Sequence changes in a helical minibinder against a carboxypeptidase regulatory-like domain from Planctomycetia

An arginine on a target strand, with a tyrosine two residues further along, is the most distinctive feature of the site examined here. Its positive charge invites acidic partners, while the strands around it offer both polar side chains and aromatic surface. The target is a carboxypeptidase regulatory-like domain-containing protein from Planctomycetia, and the sequence used may be one domain of it. The binder is a 92-residue minibinder built of helices. The structures and the binding changes described below are a model's predictions; nothing was measured.

Target sequence: MVCGCGPKAPYDLAPVSGVVTLDGEPLAGGVVSFQPRADGDVAPGPGSTGRCDKSGQFTLQTIKGEPGAVVGAHHVRIYSHSSDQPVASDDDRAGAPRERVPARYNYQSDLTADVPAAGIEQLQYDLKTEASGDES

Starting binder sequence: SLIEQRLDALEYIEEPLSPEIRKIYYKLKQAAKNGDKNAIKKYAKQLRAAVEKDISKAAAIGDKSEEEEMYELELYWVLILVEDIFQELARQ

In silico complex, binder last:
Amino acid sequence: MVCGCGPKAPYDLAPVSGVVTLDGEPLAGGVVSFQPRADGDVAPGPGSTGRCDKSGQFTLQTIKGEPGAVVGAHHVRIYSHSSDQPVASDDDRAGAPRERVPARYNYQSDLTADVPAAGIEQLQYDLKTEASGDES
Amino acid sequence: SLIEQRLDALEYIEEPLSPEIRKIYYKLKQAAKNGDKNAIKKYAKQLRAAVEKDISKAAAIGDKSEEEEMYELELYWVLILVEDIFQELARQ
Repeated sequence: MVCGCGPKAPYDLAPVSGVVTLDGEPLAGGVVSFQPRADGDVAPGPGSTGRCDKSGQFTLQTIKGEPGAVVGAHHVRIYSHSSDQPVASDDDRAGAPRERVPARYNYQSDLTADVPAAGIEQLQYDLKTEASGDES
Repeated sequence: SLIEQRLDALEYIEEPLSPEIRKIYYKLKQAAKNGDKNAIKKYAKQLRAAVEKDISKAAAIGDKSEEEEMYELELYWVLILVEDIFQELARQ
């Protein structure tokens, strides 16, 4: 059987880039993760990550190395890439790296993003070590 | 299942991972296939600990080569998967 489809991805990708700061400073070496949300019985496609450069700028690519992220809704997590000593205290996570970015942006994150077919450039993530509301 | 779909995504990077991480990853895949939620939690926790240990080692390298930086990002892929699994289990 001959299919007219080429070796195309089974999902649509769109470019995504932006910048991350933590307390006003570029999050150099940080990791931004976009994980597509499943919706119904449709496979969501691959997640995407990007490493923040010295200016805090990132550009996403899929786990397969394809530029961009799946079009649609995503769950977002942001990690620092800390070189500080491991977490010293106490629990079954002894030896874990010290994470400068608060848990509300990564393992407890409820951040979301919608990736349109045209993509997103110049996303801005202004993270804070102290919790504060959305208002001034 | 969604957990199985997430785990299958790691096949693109599983070969460079350490033998310890690969062993736990395969146990987690089997648990997800079996629908064994207790085993899924157990192996996801073990996988997180092993990955975080390797992330700490990678983070201590001063002048990373491009290959070392890519390997570190692969470790974050595994960590992100584990956190998705815990969030999915909590949704149950």

The arginine is the target's Arg77 and the tyrosine its Tyr79. In the starting model, the binder's Glu83 and Asp84 formed salt bridges with Arg77, and its Tyr76 and Ile80 lay against Tyr79. These four residues belong to helix 4, which supplied much of the interface; helices 1 and 3 reached the target's loops. Each trial was compared with the incumbent, the best design so far, and replaced it only if predicted to bind better.

Trial 1 introduced tyrosine in place of Trp77, on helix 4, and was predicted to bind worse than the starting design. The tryptophan had rested on the target's Gly47, Ser48, Thr49, Thr62 and Ile63. The tyrosine kept only Gly47 and Ile63, though its side chain gained a hydrogen bond to the backbone of Gly47. The smaller ring probably covered less of the target. The starting design remained the incumbent.

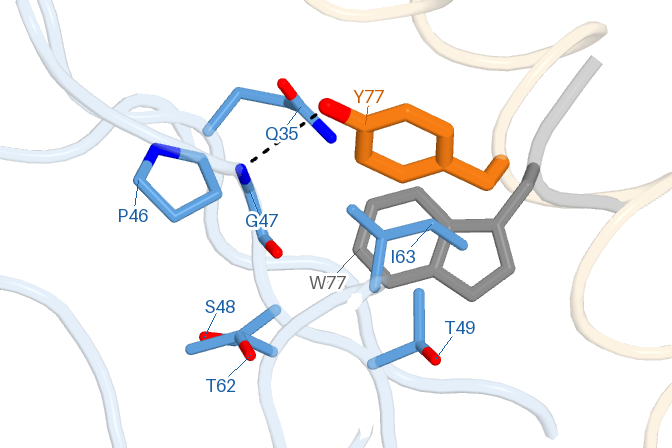
Tyrosine in place of Trp77, with the old side chain in gray, the new one in orange and target residues including Gly47, Thr49 and Ile63 in blue. Throughout, dashed lines are the polar contacts of just the one model drawn; the discussion ignores those that don't recur across predictions.

Trial 2 combined leucine in place of Arg6, on helix 1, with proline in place of Ser56, on helix 3. The pair was expected to hurt binding, and the incumbent stayed. Arg6 and Ser56 had made side-chain hydrogen bonds to the backbones of the target's Pro36 and Gly95, respectively. Neither replacement side chain can make such a bond, which may have contributed, but the model could not place either new residue reliably.

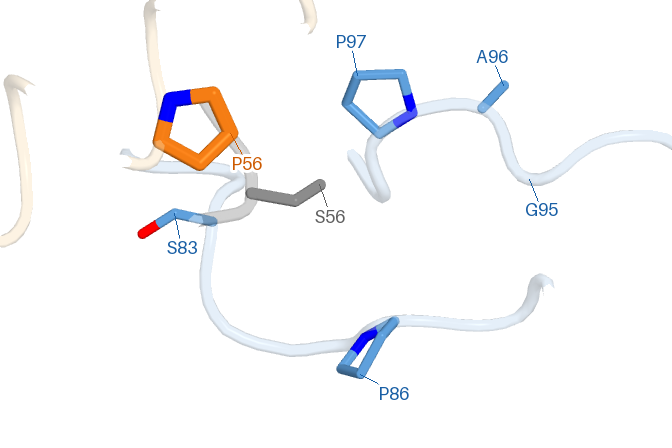
Proline in place of Ser56, shown with the target's Ser83, Pro86, Gly95, Ala96 and Pro97.

Trial 3 paired leucine in place of Glu52, on helix 3, with serine in place of Ile80, on helix 4. It came out ahead in the prediction and became the incumbent. Glu52 had formed a salt bridge with the target's Arg93 and touched Pro97; Leu52 sat against Ala96 instead. Ile80 had covered the target's Ser33, Gln35 and Tyr79. Ser80 hydrogen-bonded to Ser33 and Gln35 through its side chain and to Arg77 through its backbone, still touching Tyr79. A small polar residue plausibly suits those polar neighbors, but the two mutations were not separated.

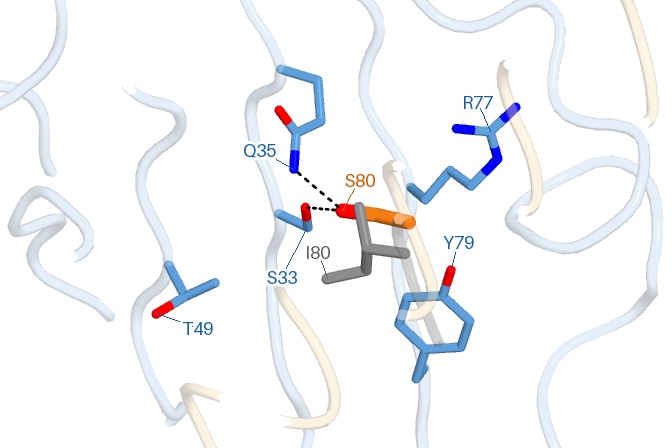
Serine in place of Ile80, shown with the target's Ser33, Gln35, Thr49, Arg77 and Tyr79.

Trial 4 returned to tyrosine in place of Trp77, now in the design carrying Leu52 and Ser80. This time the mutation was predicted to bind better, and it was carried forward. The tyrosine kept the tryptophan's side-chain hydrogen bond to the backbone of the target's Gly47 and its contact with Gly47 and Ile63, but gave up Ser48, Thr49 and a backbone hydrogen bond to Gln35. The contacts do not explain the gain. The reversal from the first trial suggests that the preference at this position depends on the rest of the binder.

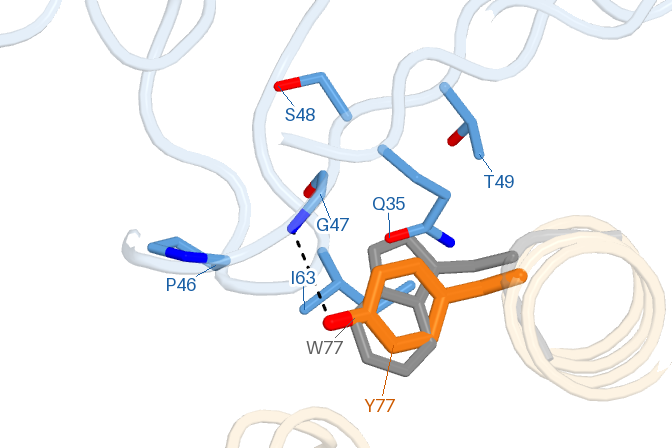
Tyrosine in place of Trp77 in the design carrying Leu52 and Ser80, shown with the target's Gln35, Pro46, Gly47, Ser48, Thr49 and Ile63.

Trial 5 tested histidine in place of Arg48, on helix 3, together with leucine in place of Glu83, on helix 4. No real change was predicted, so the incumbent stood. Arg48 had only grazed the target's Tyr107, and the histidine only grazed Ala88. Leu83 still covered Arg77, Tyr79 and Tyr107, but lost the glutamate's salt bridge and backbone hydrogen bond to Arg77 and its side-chain hydrogen bond to Tyr79. The retained contact may have offset the lost charge pairing.

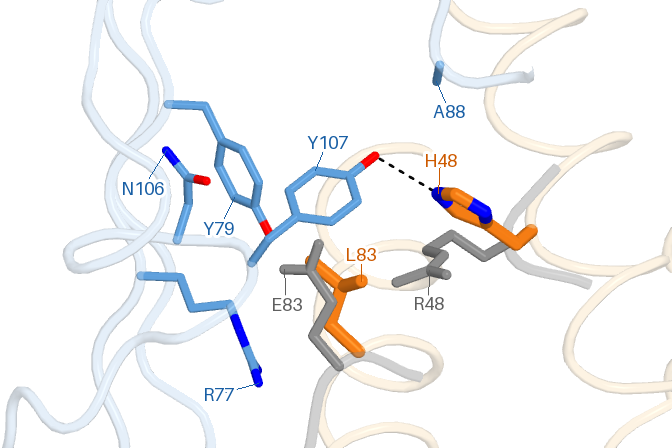
Leucine in place of Glu83 and histidine in place of Arg48, shown with the target's Arg77, Tyr79, Ala88, Asn106 and Tyr107.

Trial 6 placed tyrosine in place of Glu14, in a loop, and methionine in place of Tyr77. The combination came out behind in the prediction and was dropped. Glu14 had touched the target's Lys64, whereas Tyr14 held no steady contact. Met77 reached Gly47, Ser48, Thr49 and Ile63, more residues than the tyrosine had, but it cannot make the tyrosine's side-chain hydrogen bond to Gly47. That loss may matter, though either mutation could be responsible.

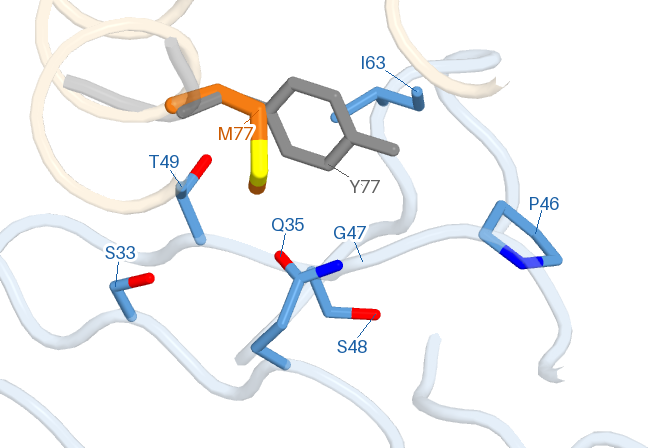
Methionine in place of Tyr77, shown with the target's Ser33, Gln35, Pro46, Gly47, Ser48, Thr49 and Ile63.

Trial 7 put tyrosine in place of Ser80, and a large loss was predicted. The incumbent was kept. The serine had hydrogen-bonded to the target's Ser33 and Gln35 through its side chain and to Arg77 through its backbone; the model gave no dependable placement for the tyrosine. Its much larger side chain was probably too bulky for this position.

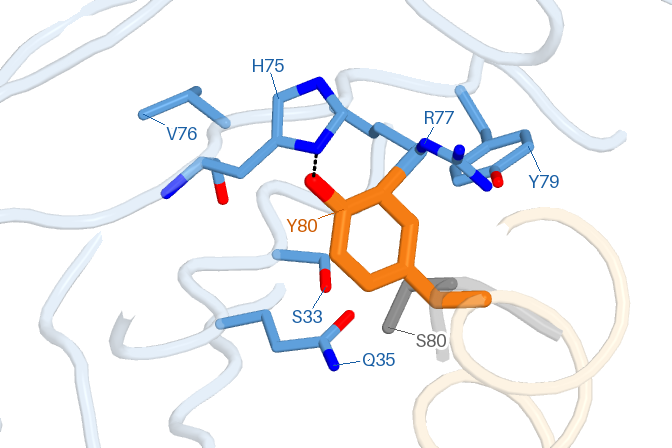
Tyrosine in place of Ser80, shown with the target's Ser33, Gln35, His75, Val76, Arg77 and Tyr79.

Trial 8 joined alanine in place of Tyr12, on helix 1, to phenylalanine in place of Leu79, on helix 4. It was predicted to bind worse, leaving the incumbent unchanged. Tyr12 had covered the target's Gly45, Pro46 and Lys64, and the alanine held none of them. Residue 79 touched Tyr79 of the target both before and after. The lost aromatic contact at position 12 is the likelier cause, but this was not isolated.

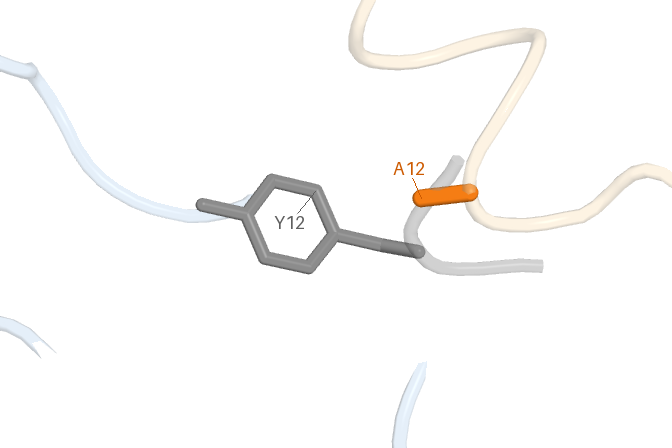
Alanine in place of Tyr12, with the old binder laid onto the new pose and no target residue close enough to be drawn.

Trial 9 made serine in place of Gln5, on helix 1, and phenylalanine in place of Leu81, on helix 4. The pair was expected to hurt, and neither mutation was kept. Gln5 had made only slight contact with the target's Ala38, Asp41 and Val42, and Ser5 made only slight contact with Pro44. Leu81 had rested on Gln35, which Phe81 merely brushed. Glu83 also lost its salt bridge with Arg77 and its hydrogen bond to Tyr79. The larger phenylalanine may have disturbed this region.

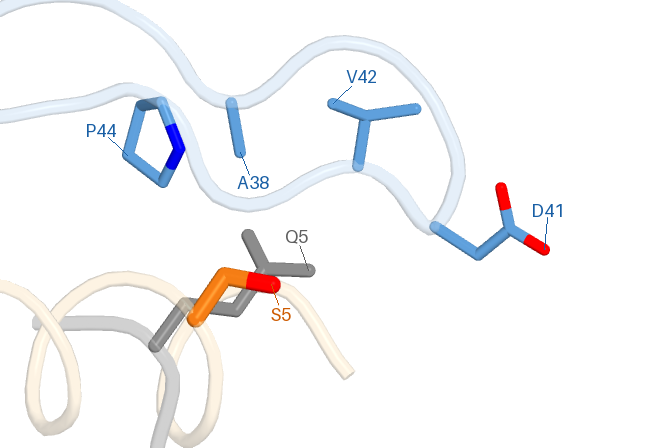
Serine in place of Gln5, shown with the target's Ala38, Asp41, Val42 and Pro44.

Trial 10 combined glutamate in place of Pro16, in a loop, with aspartate in place of Glu83. The prediction was roughly level with the incumbent, which stayed. Neither residue at position 16 held a steady target contact. Asp83 kept its hydrogen bond to the target's Tyr79 and its contact with Arg77 and Tyr107, but lost the salt bridge and backbone hydrogen bond to Arg77. The binder's Phe86 newly touched Tyr107, perhaps a partial compensation.

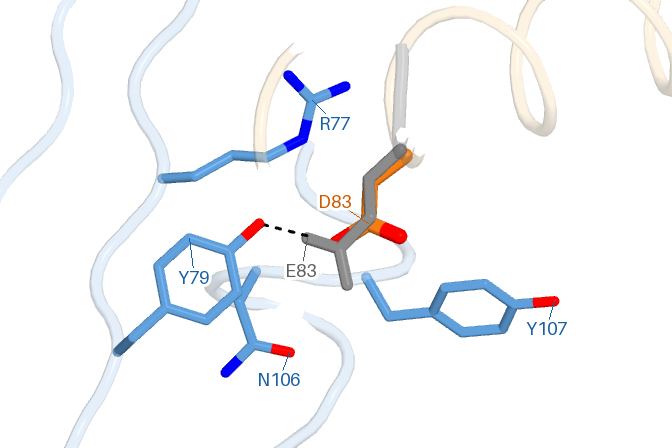
Aspartate in place of Glu83, from the trial that also changed Pro16, shown with the target's Arg77, Tyr79, Asn106 and Tyr107.

Trial 11 introduced glutamate in place of Ala49, on helix 3, with essentially no predicted effect. The incumbent was retained. Neither side chain held a steady contact with the target, which fits the flat result.

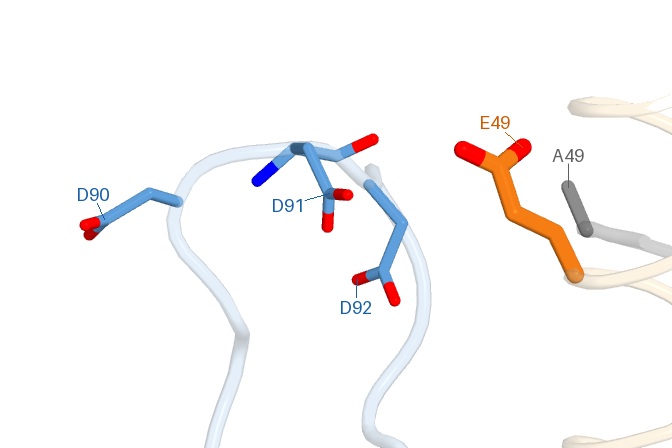
Glutamate in place of Ala49, shown with the target's Asp90, Asp91 and Asp92.

Trial 12 set serine in place of Gln87, on helix 4, and the prediction again barely moved. The incumbent stayed in place. Gln87 had hydrogen-bonded through its side chain to the target's Arg77 and to the backbone of Ser109; the serine kept only the bond to Arg77. The bond to Ser109 therefore seems to have added little.

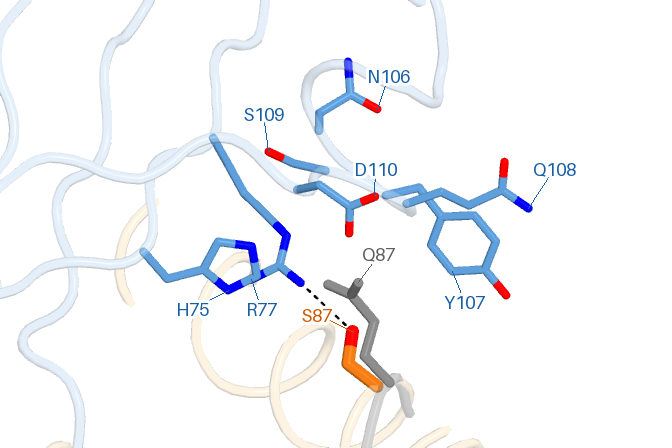
Serine in place of Gln87, shown with the target's His75, Arg77, Asn106, Tyr107, Gln108, Ser109 and Asp110.

Trial 13 placed arginine in place of Tyr76, at the center of helix 4's contacts, and was predicted to bind far worse. It was not carried forward. Tyr76 had covered the target's Val31, Tyr79 and His81 and hydrogen-bonded to His81. The arginine kept only Val31 and brought its positive charge close to that of Arg51. Lost aromatic contact and like-charge repulsion probably both contributed.

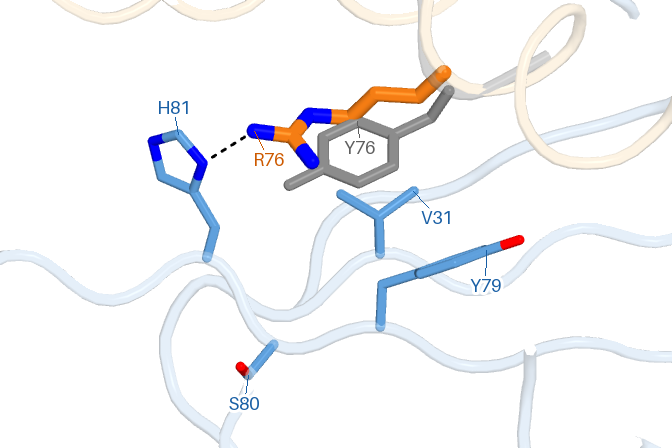
Arginine in place of Tyr76, shown with the target's Val31, Tyr79, Ser80 and His81.

Trial 14 tried alanine in place of Leu81 and came out about even, so the incumbent remained. The leucine had rested on the target's Gln35, which the shorter alanine only skimmed. The binder's Ser80 shifted at the same time, gaining contact with Gln35 and a hydrogen bond to Arg77 while losing its hydrogen bond to Gln35. These exchanges may have balanced out.

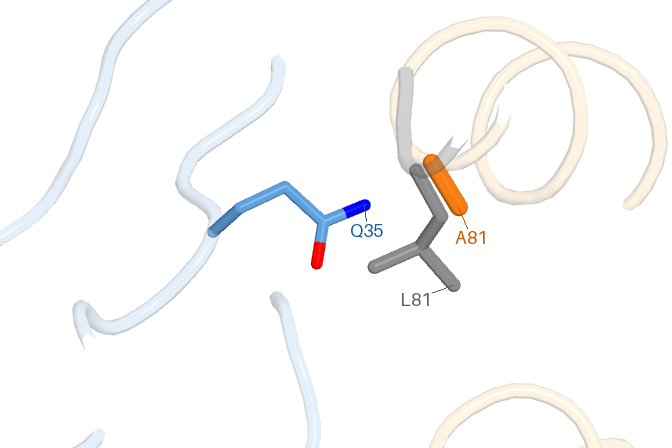
Alanine in place of Leu81, shown with the target's Gln35.

Trial 15 paired tryptophan in place of Glu74 with threonine in place of Ser80, both on helix 4. It was predicted to bind worse, and the incumbent held. Trp74 exchanged the glutamate's contact with the target's Ile63 for a hydrogen bond to that residue's backbone. Thr80 kept hydrogen bonds to Ser33 and Arg77 but lost the one to Gln35. The binder's Tyr12 also came away from Gly45 and Pro46, a loss that may have weighed on the result. Which mutation was at fault cannot be told.

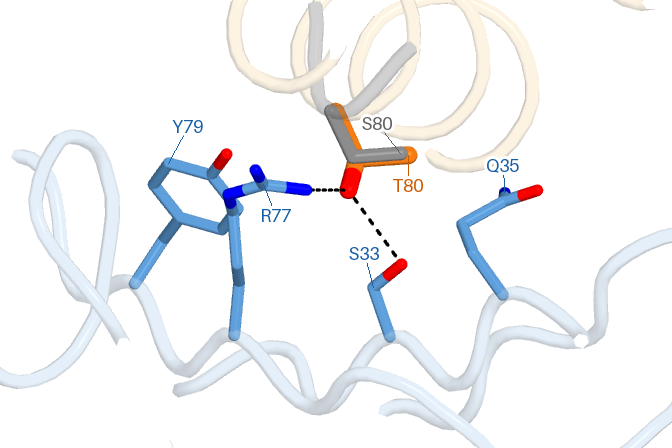
Threonine in place of Ser80, shown with the target's Ser33, Gln35, Arg77 and Tyr79.

Trial 16 tested aspartate in place of Glu83 by itself, and no meaningful change was predicted. The incumbent was left as it was. The aspartate again lost the salt bridge and backbone hydrogen bond to the target's Arg77 while keeping the hydrogen bond to Tyr79. The binder's Ser80 gained a hydrogen bond to Arg77, which may have made up part of the difference.

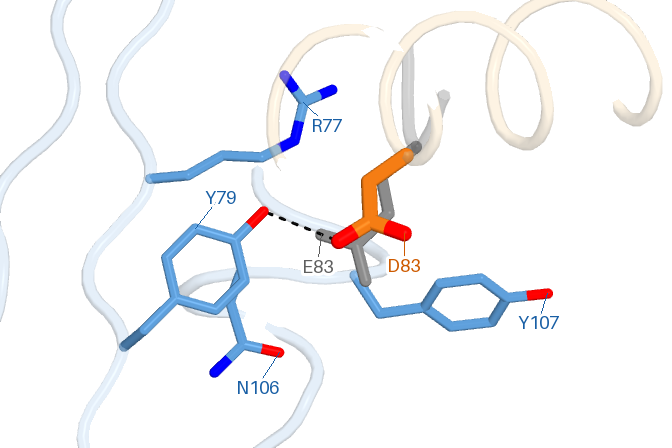
Aspartate in place of Glu83 as a single mutation, shown with the target's Arg77, Tyr79, Asn106 and Tyr107.

Trial 17 put isoleucine in place of Leu81 and came out ahead in the prediction, becoming the incumbent. Both side chains rested on the target's Gln35, and they are of equal size and similarly greasy. The listed contacts do not account for the gain.

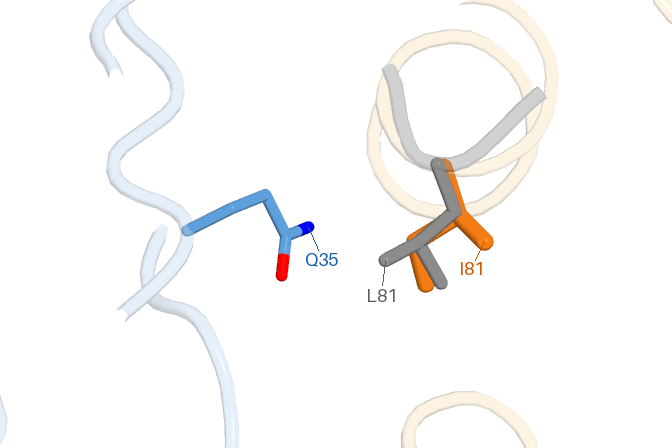
Isoleucine in place of Leu81, shown with the target's Gln35.

That last incumbent was the best design overall, and it was predicted to bind far better than the starting one. It differs from the start by Leu52, Tyr77, Ser80 and Ile81.

Final binder sequence: SLIEQRLDALEYIEEPLSPEIRKIYYKLKQAAKNGDKNAIKKYAKQLRAAVLKDISKAAAIGDKSEEEEMYELELYYVLSIVEDIFQELARQ

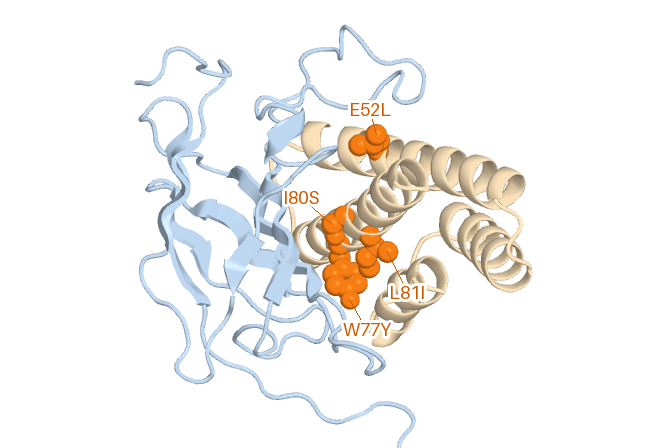
The whole final complex, with the target in pale blue, the binder in pale orange and the side chains that differ from the start as orange spheres.

Overall, the predictions favor a binder that lays one helix along the target's strands, with a different kind of side chain at each key position. Position 76 wants an aromatic residue such as tyrosine against Val31, Tyr79 and His81, and a positive charge near Arg51 should be avoided. Position 80 wants something small and polar beside Ser33 and Gln35: tyrosine was strongly disfavored, while the case against threonine is clouded by its partner mutation. Position 77 favored tyrosine over tryptophan only once Leu52 and Ser80 were present, so it is best retested whenever its surroundings change. Position 81, against Gln35, favored isoleucine; leucine and alanine were about equal, and phenylalanine appeared only in a losing pair. Facing Arg77, an acidic residue at position 83 is reasonable but was not shown to be essential, since aspartate and, alongside another mutation, leucine scarcely changed the prediction. Tyr12 is probably worth keeping for its contact with the Gly45 and Pro46 loop, although its removal was never tested alone. Leucine at position 52 arrived together with Ser80, so its own value remains open.